# Designing a minibinder against a Rhynchospora dirigent protein

An exposed beta strand poses a double chemical problem. Its backbone offers hydrogen bonds to any strand lying beside it, while its mixture of charged and greasy side chains calls for a particular partner. Here the strand belongs to a dirigent protein from Rhynchospora, and the partner is a 67-residue minibinder. All structures and outcomes below are computed predictions, and no binding was measured.

Target: MSTFTTTVVENKLELVLYLHHIYNGDNATQKIVVQPNGVNSFGSIVAQDWPCYNNLDVSGAKLIARAQGTHTMTSKSGALSWYNSFSLLFQDGSRFPGSTLEVKGINVTEGEWSIVGGTGEFTNAQGTIYKSTVKTMANVDIVKITIHATYKPTKAGN

Starting binder: SDSSAFEEQFERELTIHKDKDGEVVSLKLTVIYENEDGEEVTEVIELDADNPDDIELIEEILELFSR

Predicted complex (target, then binder):
């Protein structure tokens, strides 16, 4: 192992999680807070707290992160277009408890969200989250998210 | 693992140490996955560019994360 007087450190994280999007009922992971003209109307705003587990099968899965934020219905015509803005807040079951990835993008069945920043261990993070709905039930979508983040060490030094 | 590739669980973190000229000096790769018995496993691989036996694997790991 070599010793250097100056070292640049770059971290790259690849992480697969299963996000639970439960629309309503006692176990809902979101709540409509603005609804101008009925269900899914333009200008509707939904607050969310979507748990993200490390396994599709919840039995024995660990809670790794919570996607906490809002999504807004931003399409006046055509297909539904939910603009999503959230912090992916890492939980005690992860290697990054209390750190966040900051995420933005349009909700689509298959597509990407952008990592536009982070906090804690993820300071200066950037990257992409690929998302795909992998299981749909009457009240639930389970979304596989594949996280690719690049971030630089904090001043605390890792 | 289960019978479906799309149901993989994993976490991989690559820490890359570079000198002031941008040359890779060392890598640390952390991998977390579920083994055949359903147990969560953490493996840590540390590689040094000064070790000739590590060079090919360093290059392979860098390629894996360049996509």
């Amino acid at each position: 192992m070599s010793t250097f007087t100056t070292t640049v450190v770059e971290n790259k994280l690849e992480l697969v999680l299963y996000l639970h999007h439960i629309y309503n009922g006692d176990n809902a992971t979101q709540k409509i807070v603005v609804q101008p003209n009925g269900v899914n109307s333009f200008g509707s705003i939904v607050a969310q707290d979507w748990p993200c587990y490390n396994n599709l099968d919840v039995s024995g899965a660990k809670l790794i992160a919570r996607a906490q934020g809002t999504h807004t219905m931003t399409s006046k015509s055509g297909a539904l277009s939910w603009y999503n803005s959230f912090s992916l807040l890492f939980q005690d079951g992860s290697r990054f408890p209390g750190s966040t990835l900051e995420v933005k993008g349009i909700n689509v069945t298959e597509g990407e969200w952008s990592i536009v920043g982070g906090t804690g261990e993820f300071t200066n993070a950037q990257g992409t989250i690929y998302k795909s709905t992998v299981k749909t039930m009457a009240n639930v979508d389970i979304v596989k998210i594949t996280i690719h983040a690049t971030y630089k060490p904090t001043k605390a030094g890792n | 693992s289960d019978s479906s590739a799309f149901e993989e669980q994993f976490e991989r973190e690559l820490t890359i140490h570079k000198d002031k000229d941008g040359e890779v000096v060392s890598l640390k790769l952390t991998v977390i996955y579920e083994n055949e018995d359903g147990e969560e496993v953490t493996e840590v691989i540390e590689l040094d560019a000064d070790n000739p036996d590590d060079i090919e694997l360093i290059e392979e790991i860098l390629e894996l994360f360049s996509r």

In the starting model, the binder's first strand, Phe10 to Lys18, runs antiparallel to target Val8 through Val16. Each variant is compared with its parent, the best design so far. Residues belong to the binder unless marked as the target's.

## Variant 1

Problem. Arg12 forms a salt bridge with target Glu14, Phe65 rests against target Lys12 and Glu14, and Asp48 has no lasting contact. What follows from swapping Arg12 to Tyr, Asp48 to Thr and Phe65 to Lys?

Solution. The modelled interface deteriorates sharply, and the binder cannot be placed reliably. Losing the charge pair and its aromatic neighbour is a plausible cause, though no swap is isolated.

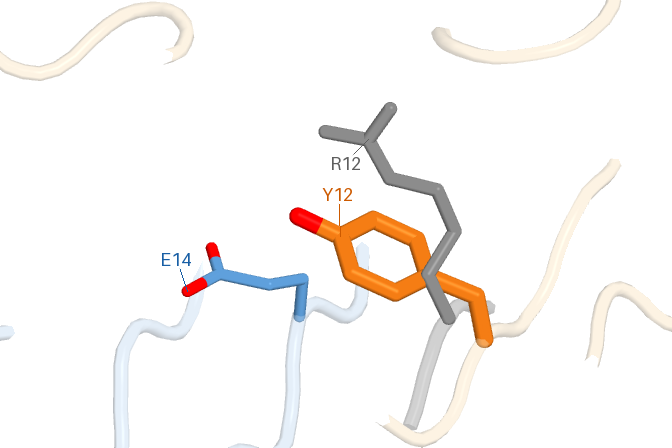
Arg12 to Tyr beside target Glu14, with the old side chain gray, the new one orange and the target blue. Dashes in these pictures mark polar contacts in a single prediction; the text goes by what most predictions agree on, which may be fewer bonds.

## Variant 2

Problem. Glu11 lies against target Leu13 and Leu15 and pairs with target Arg95. Lys18 has a backbone bond to target Val8 and a salt bridge to target Glu10. How do Glu11 to Pro and Lys18 to Arg fare?

Solution. The modelled interface deteriorates severely, leaving no dependable pose. Proline is the likelier culprit, since it has neither a charge nor a backbone NH and suits strands poorly.

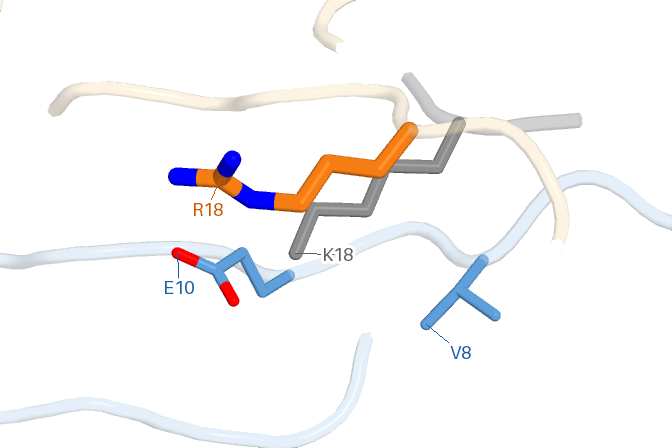
Lys18 to Arg, with target Val8 and Glu10.

## Variant 3

Problem. Glu13 pairs with target Arg95, touches target Phe96 and hydrogen-bonds to target Tyr151, while Lys18 pairs with target Glu10. What do Glu13 to Trp and Lys18 to Val do?

Solution. They bring a large deterioration of the modelled interface, with no clear docking position. Two salt bridges become impossible, and hydrophobic bulk apparently fails to compensate.

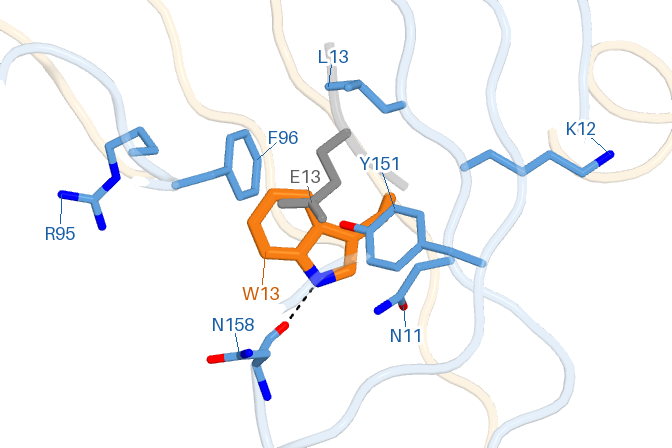
Glu13 to Trp among target residues including Arg95, Phe96 and Tyr151.

## Variant 4

Problem. Glu11 contacts target Leu13, Leu15 and Arg95, Asp19 grazes target Thr6, and Asp48 has no regular partner. What comes of Glu11 to Pro, Asp19 to Glu and Asp48 to Glu?

Solution. The modelled interface deteriorates greatly, and the pose is uncertain. Both aspartate swaps conserve charge, so suspicion again falls on proline in the pairing strand.

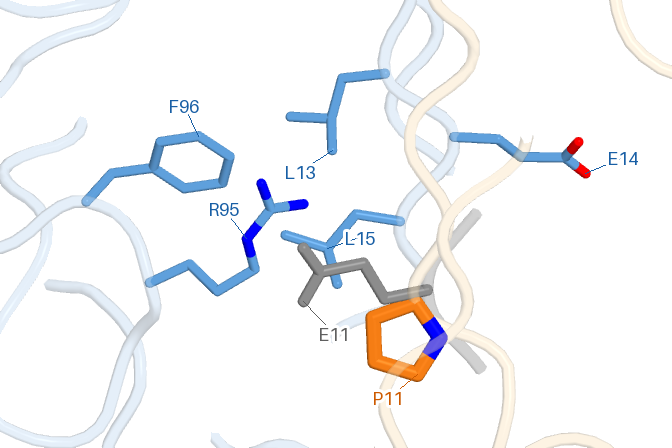
Glu11 to Pro near target Leu13, Leu15 and Arg95.

## Variant 5

Problem. His17 rests on target Thr7 and Val9, and Lys18 engages target Val8 and Glu10. What is the effect of His17 to Lys with Lys18 to Arg?

Solution. The modelled interface improves, and both swaps enter the parent. Lys17 keeps histidine's contacts. Arg18 keeps the backbone bond to target Val8 but not the salt bridge, and Phe10 stops packing against target Val16. These contacts do not explain the gain, but arginine's acceptance here strengthens the case against proline in variant 2.

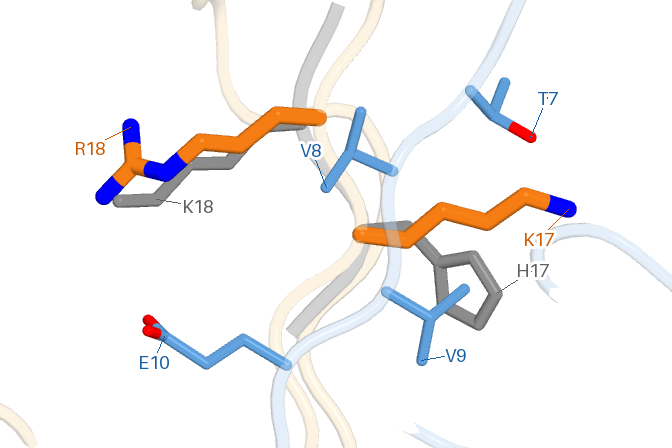
His17 to Lys and Lys18 to Arg along target Thr7 through Glu10.

## Variant 6

Problem. Arg12 meets target Glu14 through backbone bonding, packing and a salt bridge, while the loop residue Lys20 brushes target Thr6. How do Arg12 to Lys and Lys20 to Phe compare with the parent?

Solution. The modelled interface deteriorates markedly. Yet Lys12 preserves arginine's interactions, and Phe20 settles against target Thr6 and Val8. The contacts offer no explanation, and either swap could be responsible.

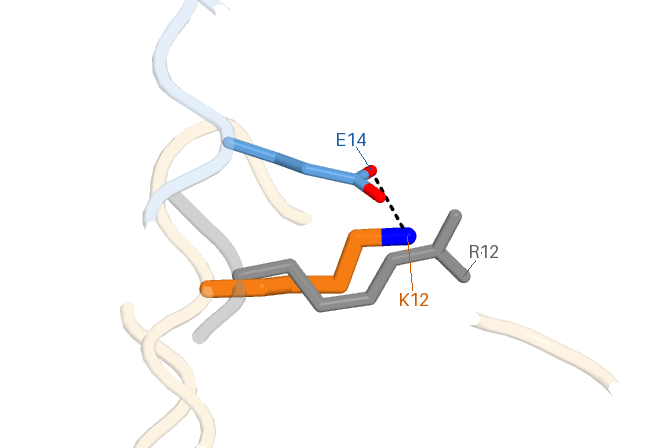
Arg12 to Lys, with target Glu14.

## Variant 7

Problem. Arg18 shares a backbone bond with target Val8, and Phe65 reaches from the helix to target Lys12. What happens with Arg18 to Gln and Phe65 to His?

Solution. A steep deterioration leaves the modelled interface without a trustworthy pose. Histidine may cover the target lysine's hydrocarbon stem less well, or position 18 may benefit from positive charge.

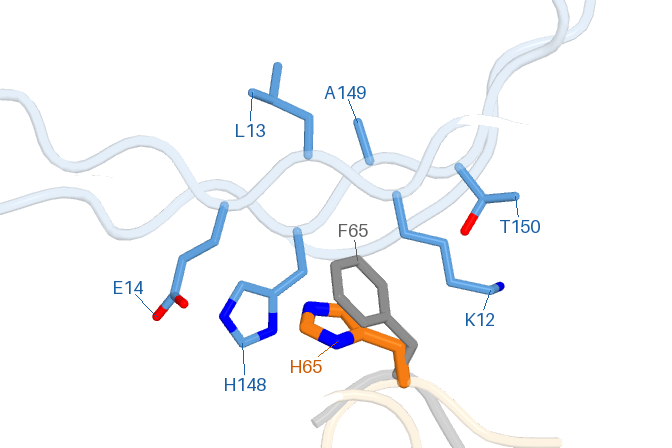
Phe65 to His near target Lys12 and Glu14, with the variant laid onto the parent's pose.

## Variant 8

Problem. Glu11 and Glu13 both form salt bridges with target Arg95, whereas Leu64 makes no consistent contact. What results from Glu11 to His, Glu13 to Thr and Leu64 to His?

Solution. The modelled interface deteriorates drastically, and no placement is convincing. Removing both acidic partners of target Arg95 is a likely reason, although His64 could also disturb the binder's helix.

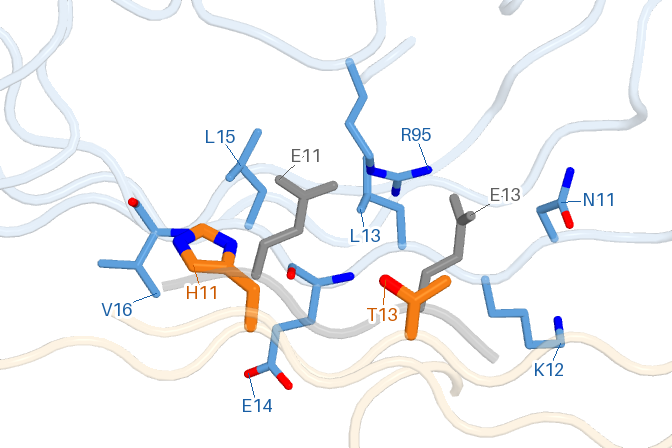
Glu11 to His and Glu13 to Thr, overlaid on the parent's pose near target Leu13, Leu15 and Arg95.

## Variant 9

Problem. Lys17 lies against target Thr7 and Val9, Ile32 in the second strand against target Arg95, and Phe65 against target Lys12. What do Lys17 to Gln, Ile32 to Thr and Phe65 to Leu produce?

Solution. The modelled interface deteriorates substantially. Gln17 keeps its packing and adds a hydrogen bond to target Thr7, and Leu65 covers target Lys12 and Glu14. Thr32 loses target Arg95, against which Glu11 now packs. The missing isoleucine support may matter, but the swaps cannot be separated.

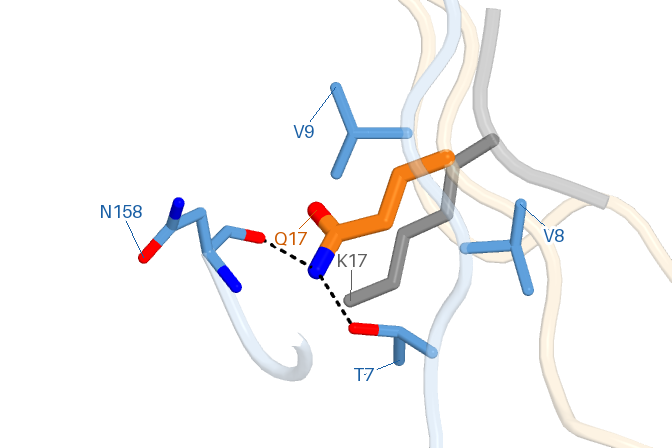
Lys17 to Gln beside target Thr7, Val8 and Val9.

## Variant 10

Problem. In the parent, the loop residue Glu8 hydrogen-bonds to target Tyr18 and pairs with target Lys144. Glu40, in the third strand, pairs with target Lys62. What follows from Glu8 to Gly and Glu40 to Ser?

Solution. The modelled interface improves, making this the new parent. Gly8 only skims target Tyr18, Asn54 and Asn55, Ser40 has no stable contact, and Phe10 regains its packing against target Val16. These outlying salt bridges seem dispensable, and a more flexible loop may help the strand settle.

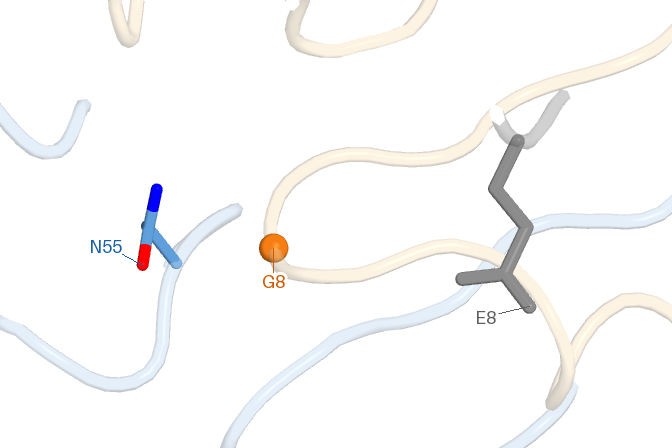
Glu8 to Gly near target Asn55, with the old binder laid onto the new pose.

## Variant 11

Problem. Gln9, just before the pairing strand, leans on target Asn54, while Ser26 has no steady partner. How do Gln9 to Phe and Ser26 to Ala fare?

Solution. The modelled interface holds about level, so the parent stays. Phe9 meets target Glu14, and Ala26 remains unengaged. Ile16 gains packing against target Lys12, as does Phe65 against target Glu14, but Phe10 loses its packing against target Val16. Gains and losses may cancel.

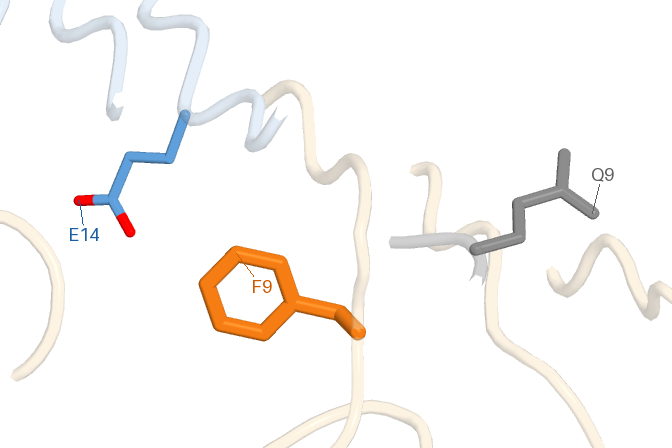
Gln9 to Phe beside target Glu14, with the old binder overlaid on the new pose.

## Variant 12

Problem. Phe10 covers target Glu14 and Val16, and Ile16 has a backbone bond to target Glu10. What comes of Phe10 to His and Ile16 to Phe?

Solution. The modelled interface deteriorates heavily, although both positions keep their backbone bonds. Phe16 adds packing against target Glu10 and Lys12, Thr15 presses on target Asn11, and Arg18 pairs with target Glu10. His10 retains target Val16 but loses target Glu14. Polarity at position 10 or crowding at 16 might be responsible, but the contacts leave this open.

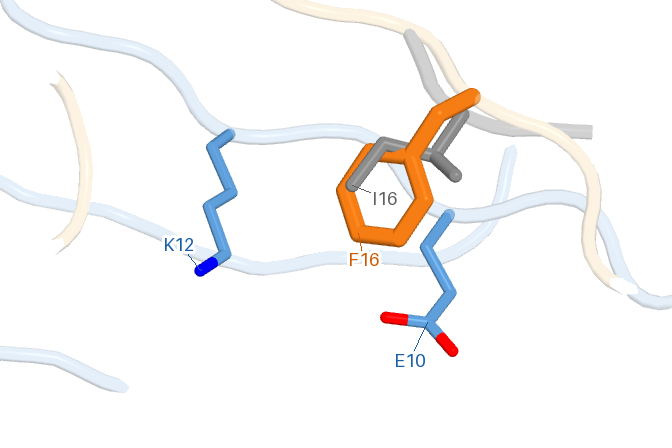
Ile16 to Phe, with target Glu10 and Lys12.

## Variant 13

Problem. Asp2 makes no lasting contact, and Glu34 in the second strand hydrogen-bonds to target Asn55. What do Asp2 to Ser and Glu34 to Asn do?

Solution. The modelled interface deteriorates. Asn34 merely brushes target Asn54 and Asn55, suggesting that the shorter side chain struggles to reach a partner in this setting.

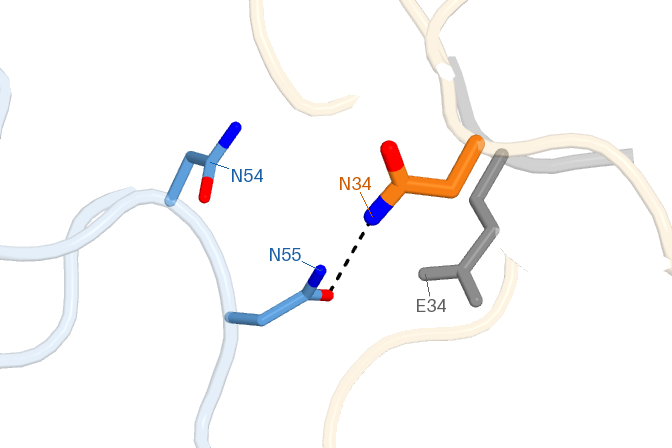
Glu34 to Asn near target Asn54 and Asn55.

## Variant 14

Problem. Glu34 bonds to target Asn55, while Ile55 in the helix has no regular target contact. What if Glu34 to Asn is combined with Ile55 to Val?

Solution. Again the modelled interface deteriorates. Asn34 hardly reaches target Asn55, and Val55 stays unengaged. The lost hydrogen bond, shared with variant 13, is the probable cost.

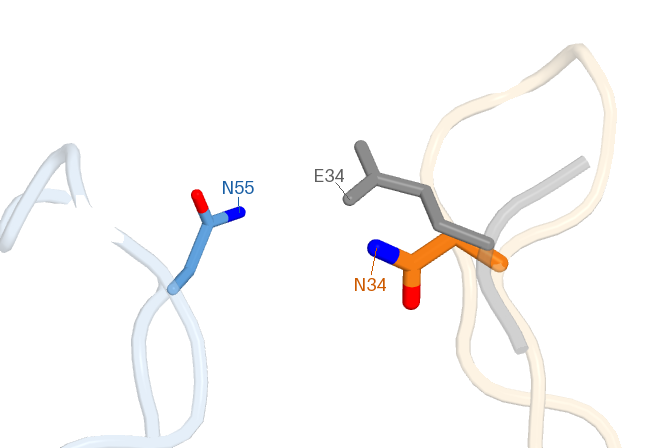
Glu34 to Asn, with target Asn55.

## Variant 15

Problem. Glu11 rests on target Leu13 and Leu15 and pairs with target Arg95, and Asp19 skims target Thr6. What is the effect of Glu11 to Lys and Asp19 to Phe?

Solution. The deterioration of the modelled interface is severe, and the binder finds no definite position. Lys11 probably repels target Arg95. Phe19 may contribute, but proline, histidine and lysine at position 11 all remove the acid and all accompany a lost pose.

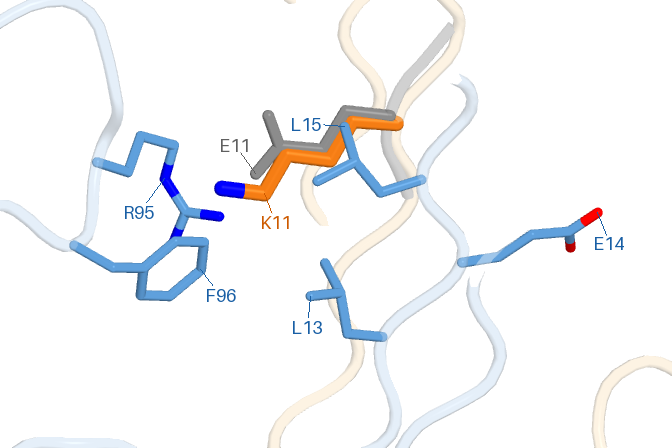
Glu11 to Lys, placed on the parent's pose near target Leu13, Leu15 and Arg95.

## Variant 16

Problem. Asp2 has no steady partner, Gln9 touches target Asn54, and Glu34 bonds to target Asn55. What happens when Asp2 to Ser, Gln9 to Phe and Glu34 to Asn come together?

Solution. The modelled interface improves, and all three swaps are carried forward. Phe9 lies against target Glu14, Asn34 hydrogen-bonds to the backbone of target Asn54, and Ser2 stays free. Phe10 moves its packing from target Val16 to target Asn54.

Only Phe9 distinguishes this from variant 13, so it helps in this background, despite the level result of variant 11. Perhaps replacing Gln9 frees target Asn54 for Asn34 and Phe10.

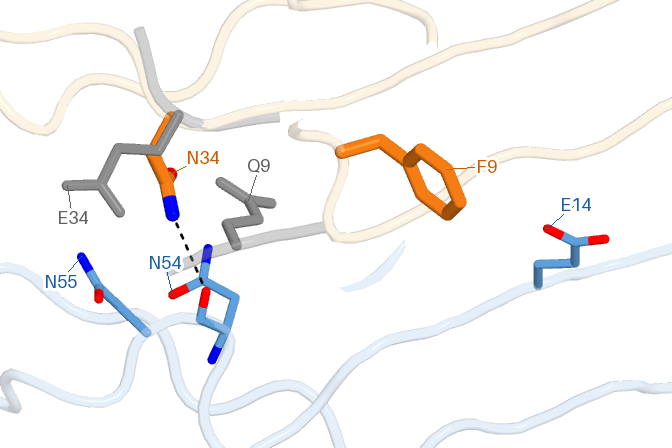
Gln9 to Phe and Glu34 to Asn with target Glu14, Asn54 and Asn55, the old binder laid onto the new pose.

## Variant 17

Problem. Arg12 pairs with target Glu14, and Asn34 bonds to the backbone of target Asn54. How do Arg12 to Leu and Asn34 to His fare?

Solution. The modelled interface deteriorates sharply. His34 preserves the hydrogen bond and adds packing, and the helix gains contacts with target Lys12, Leu13 and His148. Leu12, however, keeps only the backbone bond, so losing arginine's salt bridge and packing is the likelier cause.

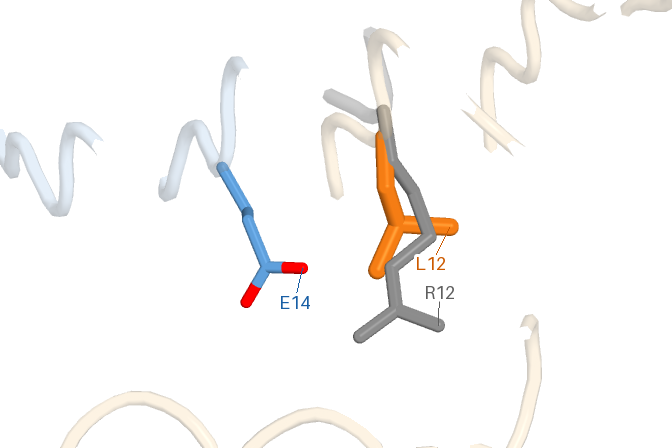
Arg12 to Leu beside target Glu14.

## Variant 18

Problem. Arg12 holds target Glu14 by backbone and side chain, while Thr30 in the second strand grazes target Arg95. What results from Arg12 to His and Thr30 to Trp?

Solution. A large deterioration of the modelled interface follows. The binder shifts, Trp30 lies against target Arg95, His12 scarcely meets target Glu14 and Leu15, and Phe65 leaves target Lys12. Losing arginine or adding a bulky ring could each displace the strand.

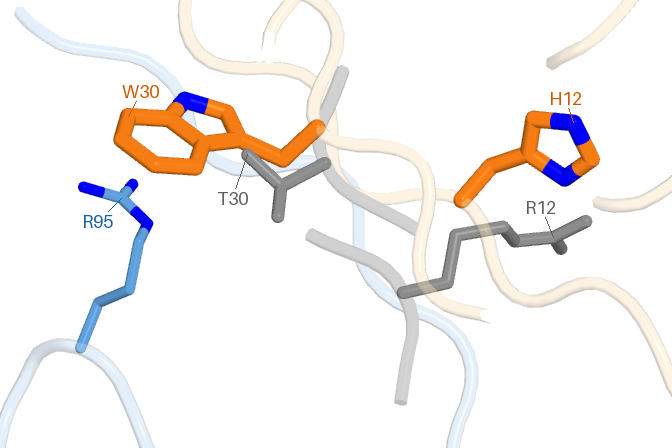
Arg12 to His and Thr30 to Trp with target Arg95, the old binder overlaid on the new pose.

## What the target wants

Variant 16 is the best design, with a modelled interface greatly improved over the start. It carries Asp2 to Ser, Glu8 to Gly, Gln9 to Phe, His17 to Lys, Lys18 to Arg, Glu34 to Asn and Glu40 to Ser.

Final binder: SSSSAFEGFFERELTIKRDKDGEVVSLKLTVIYNNEDGESVTEVIELDADNPDDIELIEEILELFSR

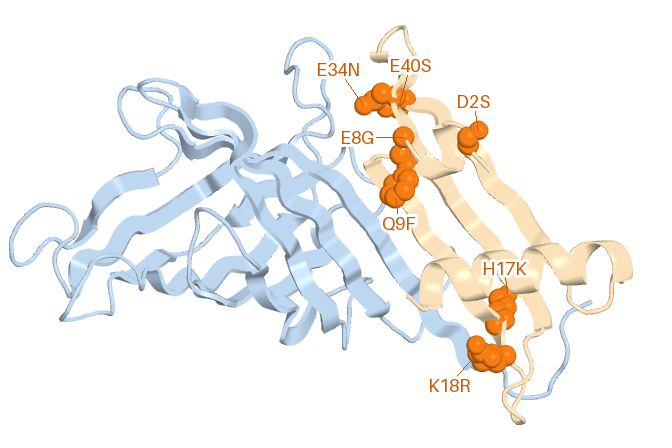
The final complex, with the target pale blue, the binder pale orange and side chains that differ from the start as orange spheres.

The predictions favor an unbroken strand whose positions 10, 12, 14, 16 and 18 bond to the target's backbone. On one face, they favor acids at 11 and 13 for target Arg95, with hydrophobic Ile32 alongside. On the other, they favor Arg12 opposite target Glu14, with Phe9, Ile16 and Phe65 covering the hydrocarbon stems of target Lys12 and Glu14. Every variant replacing Arg12 fares far worse, even with lysine, although each carries other swaps too.

At the edges, the predictions favor combinations: Lys17 with Arg18, small residues at 8 and 40, and Asn34 when Phe9 accompanies it. They argue against proline in the pairing strand, against removing or reversing the central charges and, more tentatively, against polar replacements for Phe10, Ile32 or Phe65.